# Mutating a nanobody against a flagellar protein from Alkalicoccus

An arginine stands on a helix of the target, a flagellar protein from Alkalicoccus, with a glutamate one turn before it and an isoleucine one turn after. The starting nanobody was modelled across this mixed surface. Every structure and outcome here came from computation, and none from an assay.

Target sequence: MAGFKGLYQTTKALHAHVQMPYPKEDDERDAYIERVTALLSERQEHLDAAGRPQSEAEEKIAREIIRLNQEIQPRLEGVQKEIQQNIQGLGRKRKTSQRYENPYTGPTVDGIFFDSKK

Starting nanobody: EVQLLESGGGLVQPGGSLRLSCAASGRTISDFLLAWFRQAPGKERELVSEIFSSGSTDYADSVKGRFTISRDNSKNTLYLQMNSLKPEDTAVYYCNAVRIGGGSIADYWGQGTLVTVSS

In silico complex, binder last:
């Protein structure tokens, strides 16, 4: 029982979070994604620590975790698609911005000027 | 990777019997939690029966006493014996194999086999 409690709780938290629609605002999107990432990481820690179910009660909890995961998966795929589309757009914008804000200009010239404060 | 293939569905009259099989390939399923689910048209998928690692079994109330889940690890196969079939048993039946532990969740499904109970 104890080996699956944390996994169950984090799976429920992730399920509840992904039921919320993916936000349109940039700040809300960043927070949403950060929360998904944190929950996935926490759940992975519980998965790594969990042994196999050792009782009928634990196996029933395992079944419920799987059921929740089945509802989570398509929502995550939708979030992943939105992230991929946003990254493609952000990547183009950031690459353009990075060209304008390139503080390191390429190959070292003779004498190498790294005595600017490092 | 596990592939699951159901068979044994068909058309049967009320009171009849069918035996469903779910053959697994790619990996032995002796370590998996095994179950049968069903989904009637327009309804959500529901758990019909499961067999635990201890060998004990559990059944939805609607099928108790009529259905029997079993497995044969030497054939890597899960079975569902369905007796005294009723029209409300009409559904697509799915085999499910799950495993949690060792840092992963595995959840495999077959494509389903249609059971129709009609006079």
């Amino acid at each position: 029982m104890a080996g699956f409690k944390g996994l169950y709780q984090t799976t429920k938290a992730l399920h509840a979070h992904v039921q919320m629609p993916y936000p349109k605002e940039d700040d809300e999107r960043d927070a949403y994604i950060e929360r998904v990432t944190a929950l996935l990481s926490e759940r992975q820690e519980h998965l790594d620590a969990a042994g196999r179910p050792q009782s009928e009660a634990e196996e029933k909890i395992a079944r419920e975790i799987i059921r929740l995961n089945q509802e989570i998966q398509p929502r995550l795929e939708g979030v992943q698609k939105e992230i991929q589309q946003n990254i493609q757009g952000l990547g183009r914008k950031r690459k353009t911005s990075q060209r304008y804000e390139n503080p390191y200009t390429g190959p070292t010239v003779d004498g190498i000027f790294f005595d600017s404060k490092k | 990777e596990v592939q699951l293939l159901e068979s044994g569905g068909g058309l049967v009259q009320p009171g009849g019997s069918l035996r469903l099989s779910c053959a697994a390939s790619g990996r032995t399923i002796s370590d998996f939690l095994l179950a049968w689910f069903r989904q009637a048209p327009g309804k959500e998928r529901e758990l019909v029966s499961e067999i635990f690692s201890s060998g004990s079994t559990d059944y939805a109330d609607s099928v108790k006493g009529r259905f029997t889940i079993s497995r044969d690890n030497s054939k890597n196969t899960l079975y569902l014996q369905m007796n005294s079939l009723k029209p409300e048993d009409t559904a697509v039946y799915y085999c499910n194999a799950v495993r949690i532990g060792g840092g992963s969740i595995a959840d495999y499904w077959g494509q389903g086999t249609l059971v129709t109970v009609s006079s």

Numbering runs sequentially along each chain, without an antibody scheme. At the start, the binder's Glu50 formed a salt bridge with that arginine, target Arg63. CDR1 reached target Arg52 and Glu59, CDR2 lay along Glu56, Glu59 and Lys60, and CDR3 gathered around Ile66. Each mutant was built on the running best, which began as the starting design.

## L33K and S104Y

L33K with S104Y rendered the binder far less potent in prediction. In CDR1, Leu33 had packed against target Glu59, while Ser104 in CDR3 only grazed target Leu47. Lysine might have paired with the glutamate, but the mutant could not be placed reliably, leaving the cause unclear. Both mutations were dropped.

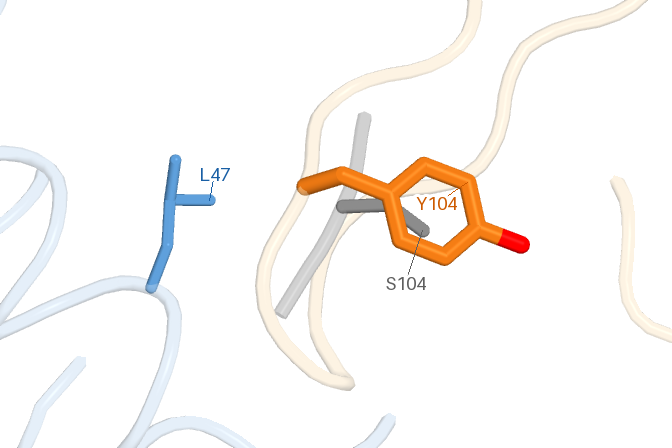
S104Y beside target Leu47, with the old side chain gray, the new one orange and target residues blue. These views use one predicted model apiece and draw its polar contacts as dashes; a bond that most other predictions lack is treated as absent in the text.

## V98Q and I105R

The computed verdict on V98Q with I105R was a large loss. Both CDR3 residues had rested on target Ile66, and Ile105 also on target Leu47. No dependable pose emerged, perhaps because polar side chains suited this hydrophobic patch poorly. Neither was kept.

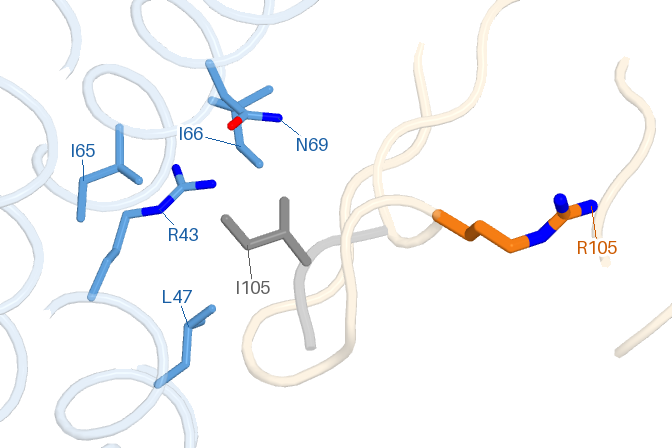
I105R laid onto the earlier pose, near target Leu47, Ile66 and Asn69.

## L33A

In simulations of the complex, L33A was predicted to bind less favorably than the running best. Alanine gave up leucine's packing on target Glu59 and merely brushed Arg63. The pose shifted, and binder Phe52 left target Glu56. Leucine's bulk probably helped seat the binder, and it was retained.

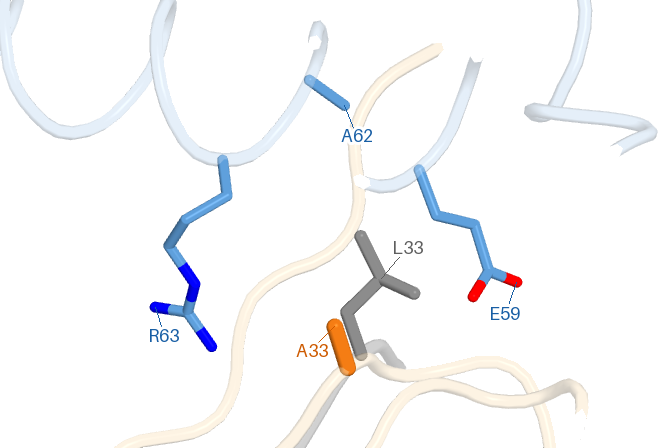
L33A with target Glu59, Ala62 and Arg63.

## S56G and R99G

The S56G and R99G mutant was predicted to bind about as tightly as the running best, and was set aside. CDR2 lost the Ser56 hydrogen bond to target Glu56, but binder Ser54 supplied one instead. Removing Arg99 from CDR3 took a like charge away from target Arg52, though binder Asp31 stopped packing there. These changes may have cancelled out.

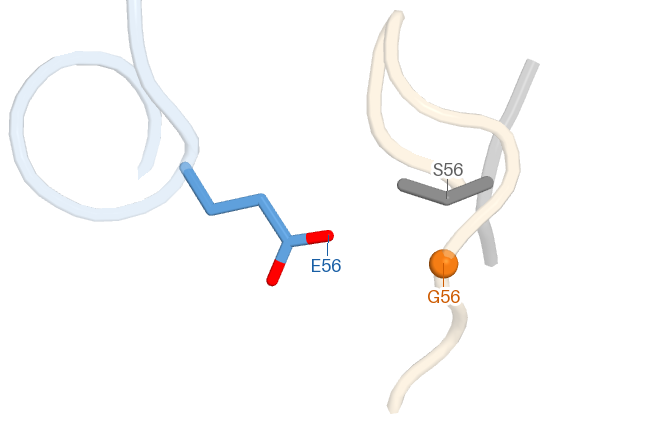
S56G beside target Glu56.

## D31Q and L33K

According to the model, D31Q with L33K likely diminished binding greatly. Glutamine could not reproduce the CDR1 salt bridge from Asp31 to target Arg52, and lysine again replaced the leucine against target Glu59. With no trustworthy pose, the pair was discarded. Lys33 was a suspect, although it was never tested alone.

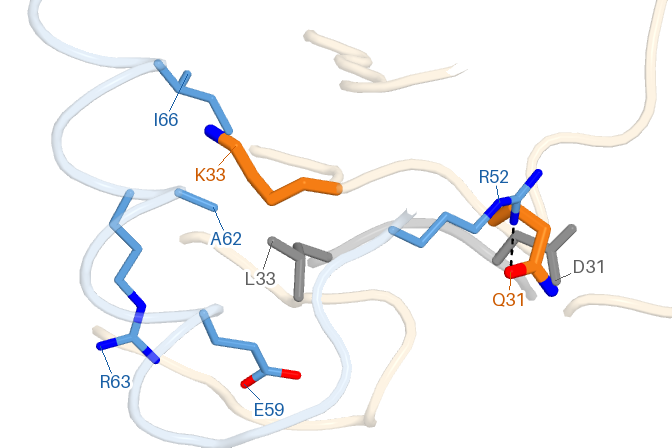
L33K and D31Q with target Arg52, Glu59 and Arg63.

## S56V and G102N

Swapping in S56V and G102N left predicted binding about level, so neither was adopted. Valine lost the hydrogen bond to target Glu56. In CDR3, Asn102 made a backbone hydrogen bond with target Ala50, which glycine had only skimmed. The serine's bond again seemed replaceable.

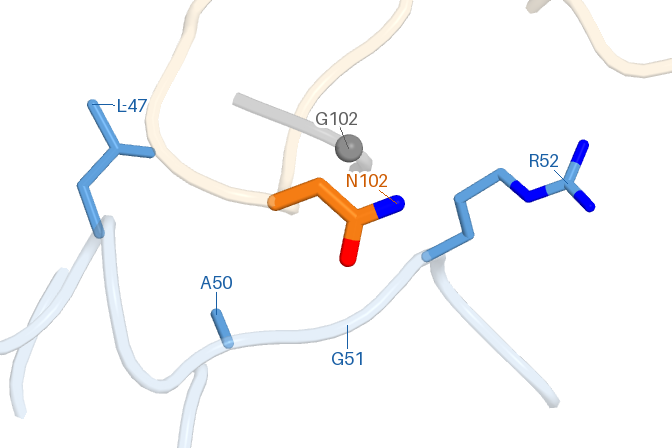
G102N beside target Leu47, Ala50, Gly51 and Arg52.

## I105L and A106L

I105L with A106L made the modelled binder neither clearly more nor less potent. Leu105 stayed on target Ile66 while trading target Leu47 for Asn69, and position 106 remained peripheral. This edge of CDR3 apparently tolerated another hydrophobic shape. The running best stood.

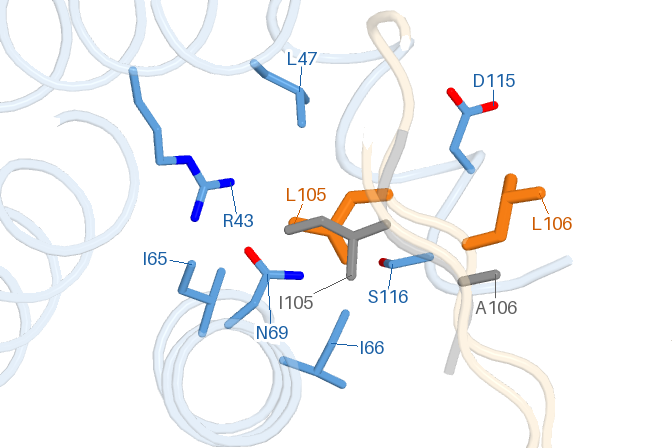
I105L and A106L near target Leu47, Ile66, Asn69 and Asp115.

## E50D and D107Q

For E50D with D107Q, the computed verdict was a gain, and the mutant became the running best. Glu50 in CDR2 had paired with target Arg63. In a shifted pose, the shorter Asp50 packed against Arg63 and formed salt bridges with both it and target Arg67, while binder Phe52 moved onto Arg63. In CDR3, Gln107 gave up packing on target Ile66, kept a hydrogen bond to Gln70 and added one to Gln73. Either mutation could have been responsible.

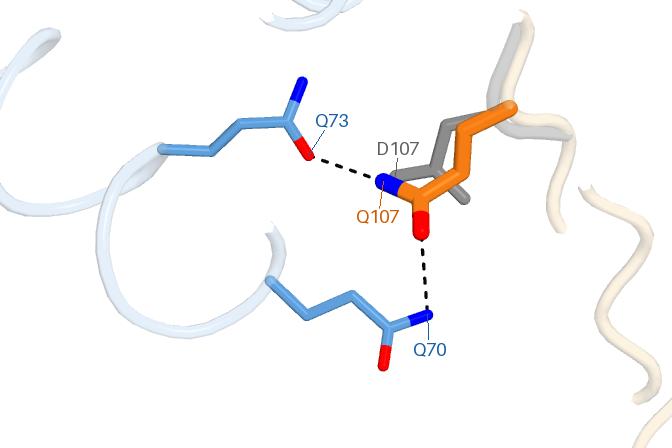
D107Q with target Gln70 and Gln73, the old binder laid onto the new pose.

## D50E and F52L

The mutant with D50E and F52L was computed to bind far less favorably, and both mutations were rejected. Glu50 kept target Arg63, lost Arg67 and sat near the like charge of Glu59. Its CDR2 neighbour Phe52 had covered target Pro53, Glu59, Ala62 and Arg63, whereas leucine held only Glu59. The longer acid and the missing ring could each have hurt.

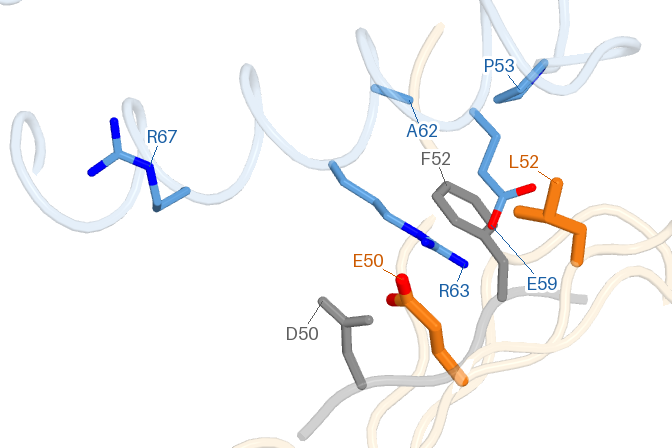
F52L and D50E with target Pro53, Glu59, Ala62, Arg63 and Arg67.

## Q107D

The Q107D mutant was predicted to bind more tightly and became the running best. Aspartate kept the hydrogen bond to target Gln70 and lost the one to Gln73. Elsewhere, binder Leu33 gained packing on target Arg63, and Ser53 a hydrogen bond to target Glu59. Only E50D now separated this design from the start, so the earlier gain could be traced to Asp50.

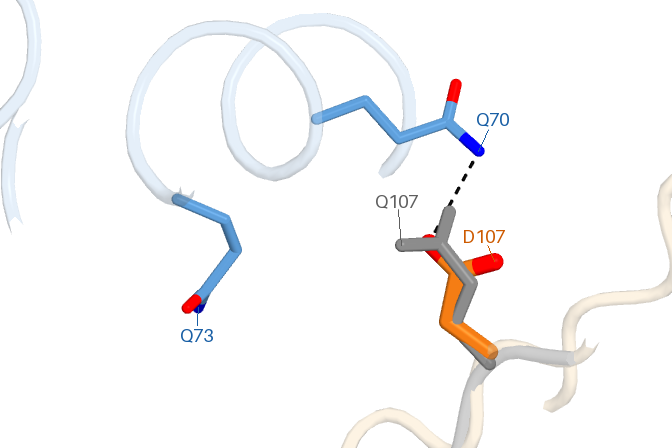
Q107D with target Gln70 and Gln73.

## L33E and S56D

The model suggested that L33E with S56D sharply diminished binding. Leu33 had packed on target Arg63 and Ile66, but glutamate hardly reached Glu59 or Arg63. Asp56 lost serine's backbone hydrogen bond to target Arg63 and found no steady partner. Extra acids near target Glu59 may have been repelled, and neither was carried forward.

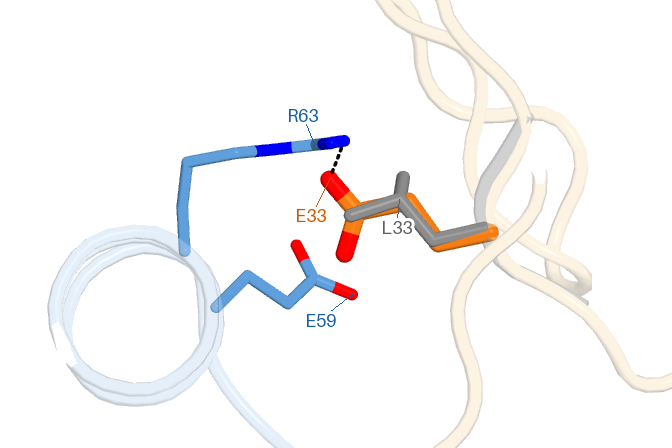
L33E with target Glu59 and Arg63, the old binder laid onto the new pose.

## D50N and G102Q

With D50N and G102Q swapped in, the binder ended up much weaker in prediction. Neutral Asn50 offered a hydrogen bond to target Arg63 in place of the salt bridges to Arg63 and Arg67. Gln102 gained backbone hydrogen bonds to target Leu47 and Ala50 and packed on Gly51 and Arg52. The lost charge plausibly outweighed these additions, and the mutant was dropped.

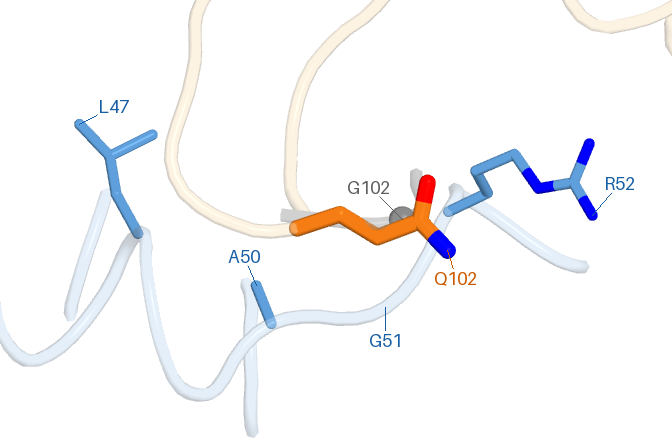
G102Q with target Leu47, Ala50, Gly51 and Arg52.

## F52Q

F52Q alone rendered the binder far less potent in the model, which found no convincing pose. The ring had spanned target Pro53, Glu59, Ala62 and Arg63. A flexible polar side chain probably could not replace that broad, flat surface, and phenylalanine stayed.

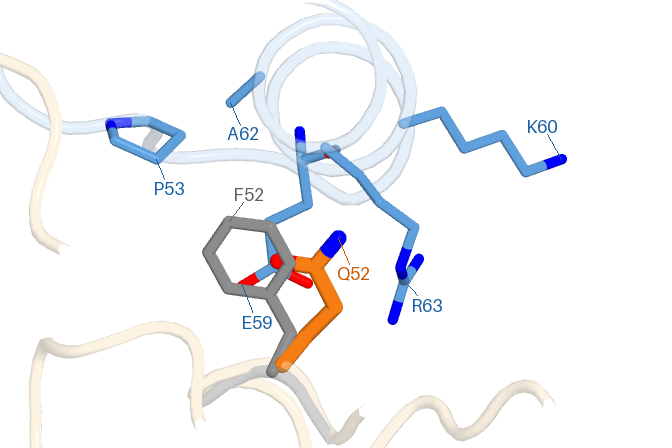
F52Q laid onto the earlier pose, near target Pro53, Glu59, Ala62 and Arg63.

## L33I and N96L

L33I with N96L drew a computed verdict of heavy loss. Isoleucine kept target Ile66 but let go of Arg63. In CDR3, leucine forfeited the Asn96 hydrogen bond to target Gln70 and only brushed Ile66. Altered branching or lost polarity could explain the result, and neither mutation was kept.

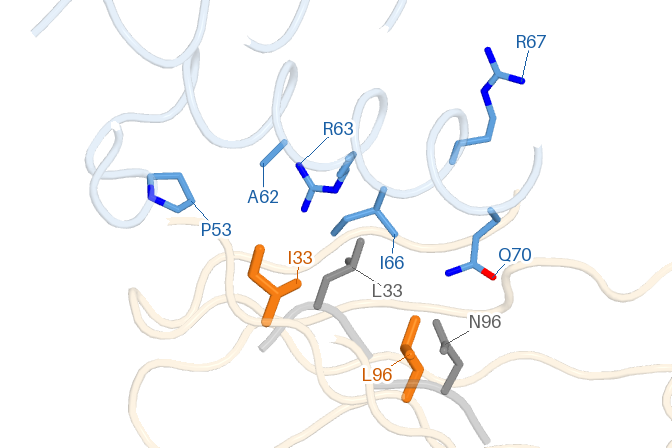
L33I and N96L with target Arg63, Ile66, Arg67 and Gln70.

## S54L and S56L

In simulations, S54L with S56L was predicted to bind more favorably and became the running best. In CDR2, Leu54 lost serine's side-chain hydrogen bond to target Glu59, kept the backbone one, and packed on target Ser55 and Glu59. Leu56 traded a backbone hydrogen bond to target Arg63 for packing on Glu59, Lys60 and Arg63. Charged residues have nonpolar stems, and covering these probably helped, though neither leucine was tested alone.

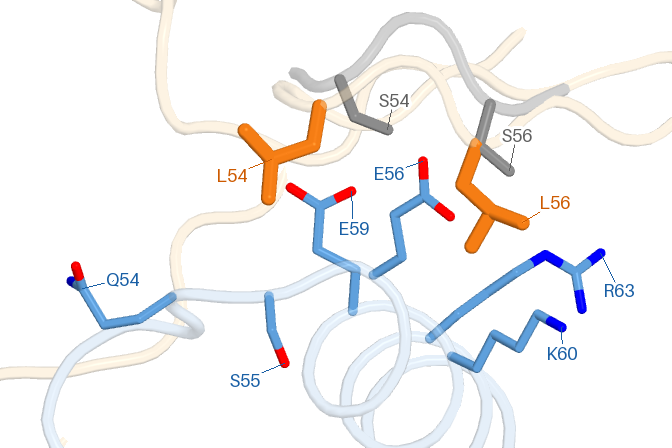
S54L and S56L with target Ser55, Glu59, Lys60 and Arg63.

## L33I and G101S

The L33I and G101S mutant was predicted to bind far less tightly and was discarded. This time isoleucine kept target Arg63 but lost Ile66, while Ser101 in CDR3, like glycine, made only glancing contact. As the pose shifted, binder Asp50 lost its salt bridge to target Arg67. Isoleucine had twice covered less than leucine, hinting that shape mattered at position 33.

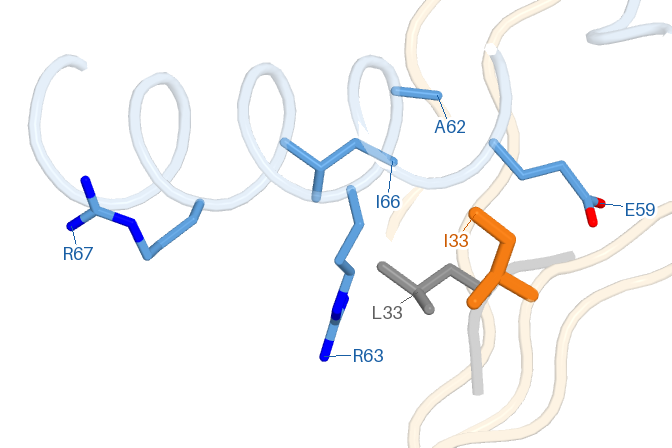
L33I with target Glu59, Arg63, Ile66 and Arg67.

## D50Q and G103M

By the model's account, D50Q with G103M likely weakened binding severely, and no reliable pose was found. Glutamine removed the charge facing target Arg63 and Arg67. Methionine added bulk to CDR3 where glycine's backbone had hydrogen-bonded to target Gln44. Either might have unseated the binder, and both were dropped.

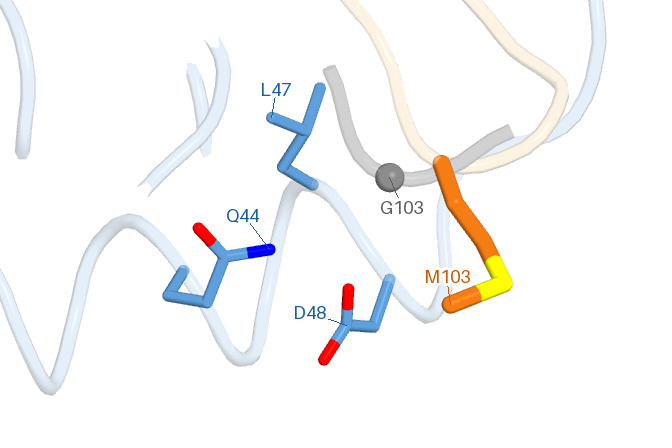
G103M near target Gln44, Leu47 and Asp48.

## I100Y and G101Q

Introducing I100Y and G101Q into CDR3 gave a much weaker predicted binder, which was not kept. Tyrosine retained isoleucine's packing on target Pro53 and Ile66, added Phe4 and Ala62, and hydrogen-bonded to the Ala62 backbone. Gln101 lost glycine's light touch on target Gly51 and Arg52, and binder Ile105 left target Asn69. The contacts did not readily explain so large a loss.

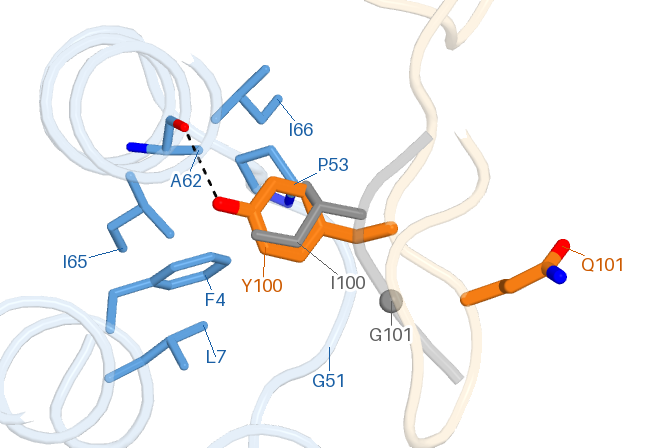
I100Y and G101Q with target Phe4, Pro53, Ala62 and Ile66.

## The resulting design

The best design carried E50D, S54L and S56L. It was predicted to bind far better than the start, with a confidently modelled interface.

Final nanobody: EVQLLESGGGLVQPGGSLRLSCAASGRTISDFLLAWFRQAPGKERELVSDIFSLGLTDYADSVKGRFTISRDNSKNTLYLQMNSLKPEDTAVYYCNAVRIGGGSIADYWGQGTLVTVSS

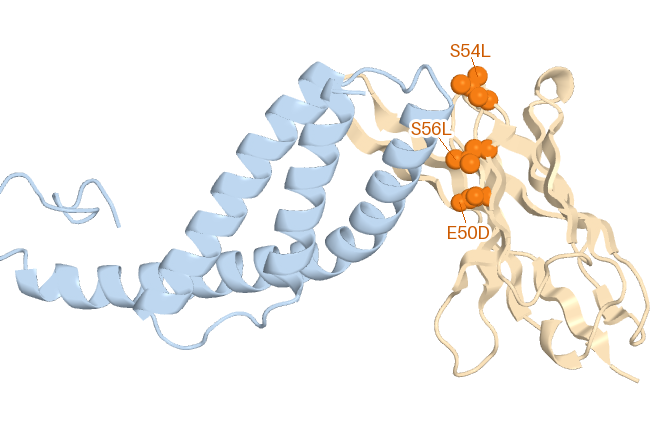
The whole final complex, with the target pale blue, the binder pale orange and side chains that differ from the start as orange spheres.

## What this target wants from a binder

The predictions favored a short acid at binder position 50, facing target Arg63 and Arg67, surrounded by nonpolar packing. Phenylalanine at 52 and leucine at 33 each did better than a replacement tested alone, and leucines at 54 and 56 jointly suited the surface around target Glu59. In CDR3, the favored designs kept hydrophobic residues at 98, 100 and 105 around target Ile66, with Asn96 and Asp107 bonding to target Gln70. They also retained Asp31 opposite target Arg52.

The predictions argued against shrinking Leu33 or making Phe52 polar. From paired mutations, they also cautioned against lengthening or neutralizing Asp50, charging or reshaping position 33, putting polar residues over target Ile66, and replacing Gly101 or Gly103. Added contacts alone were no guarantee of better predicted binding.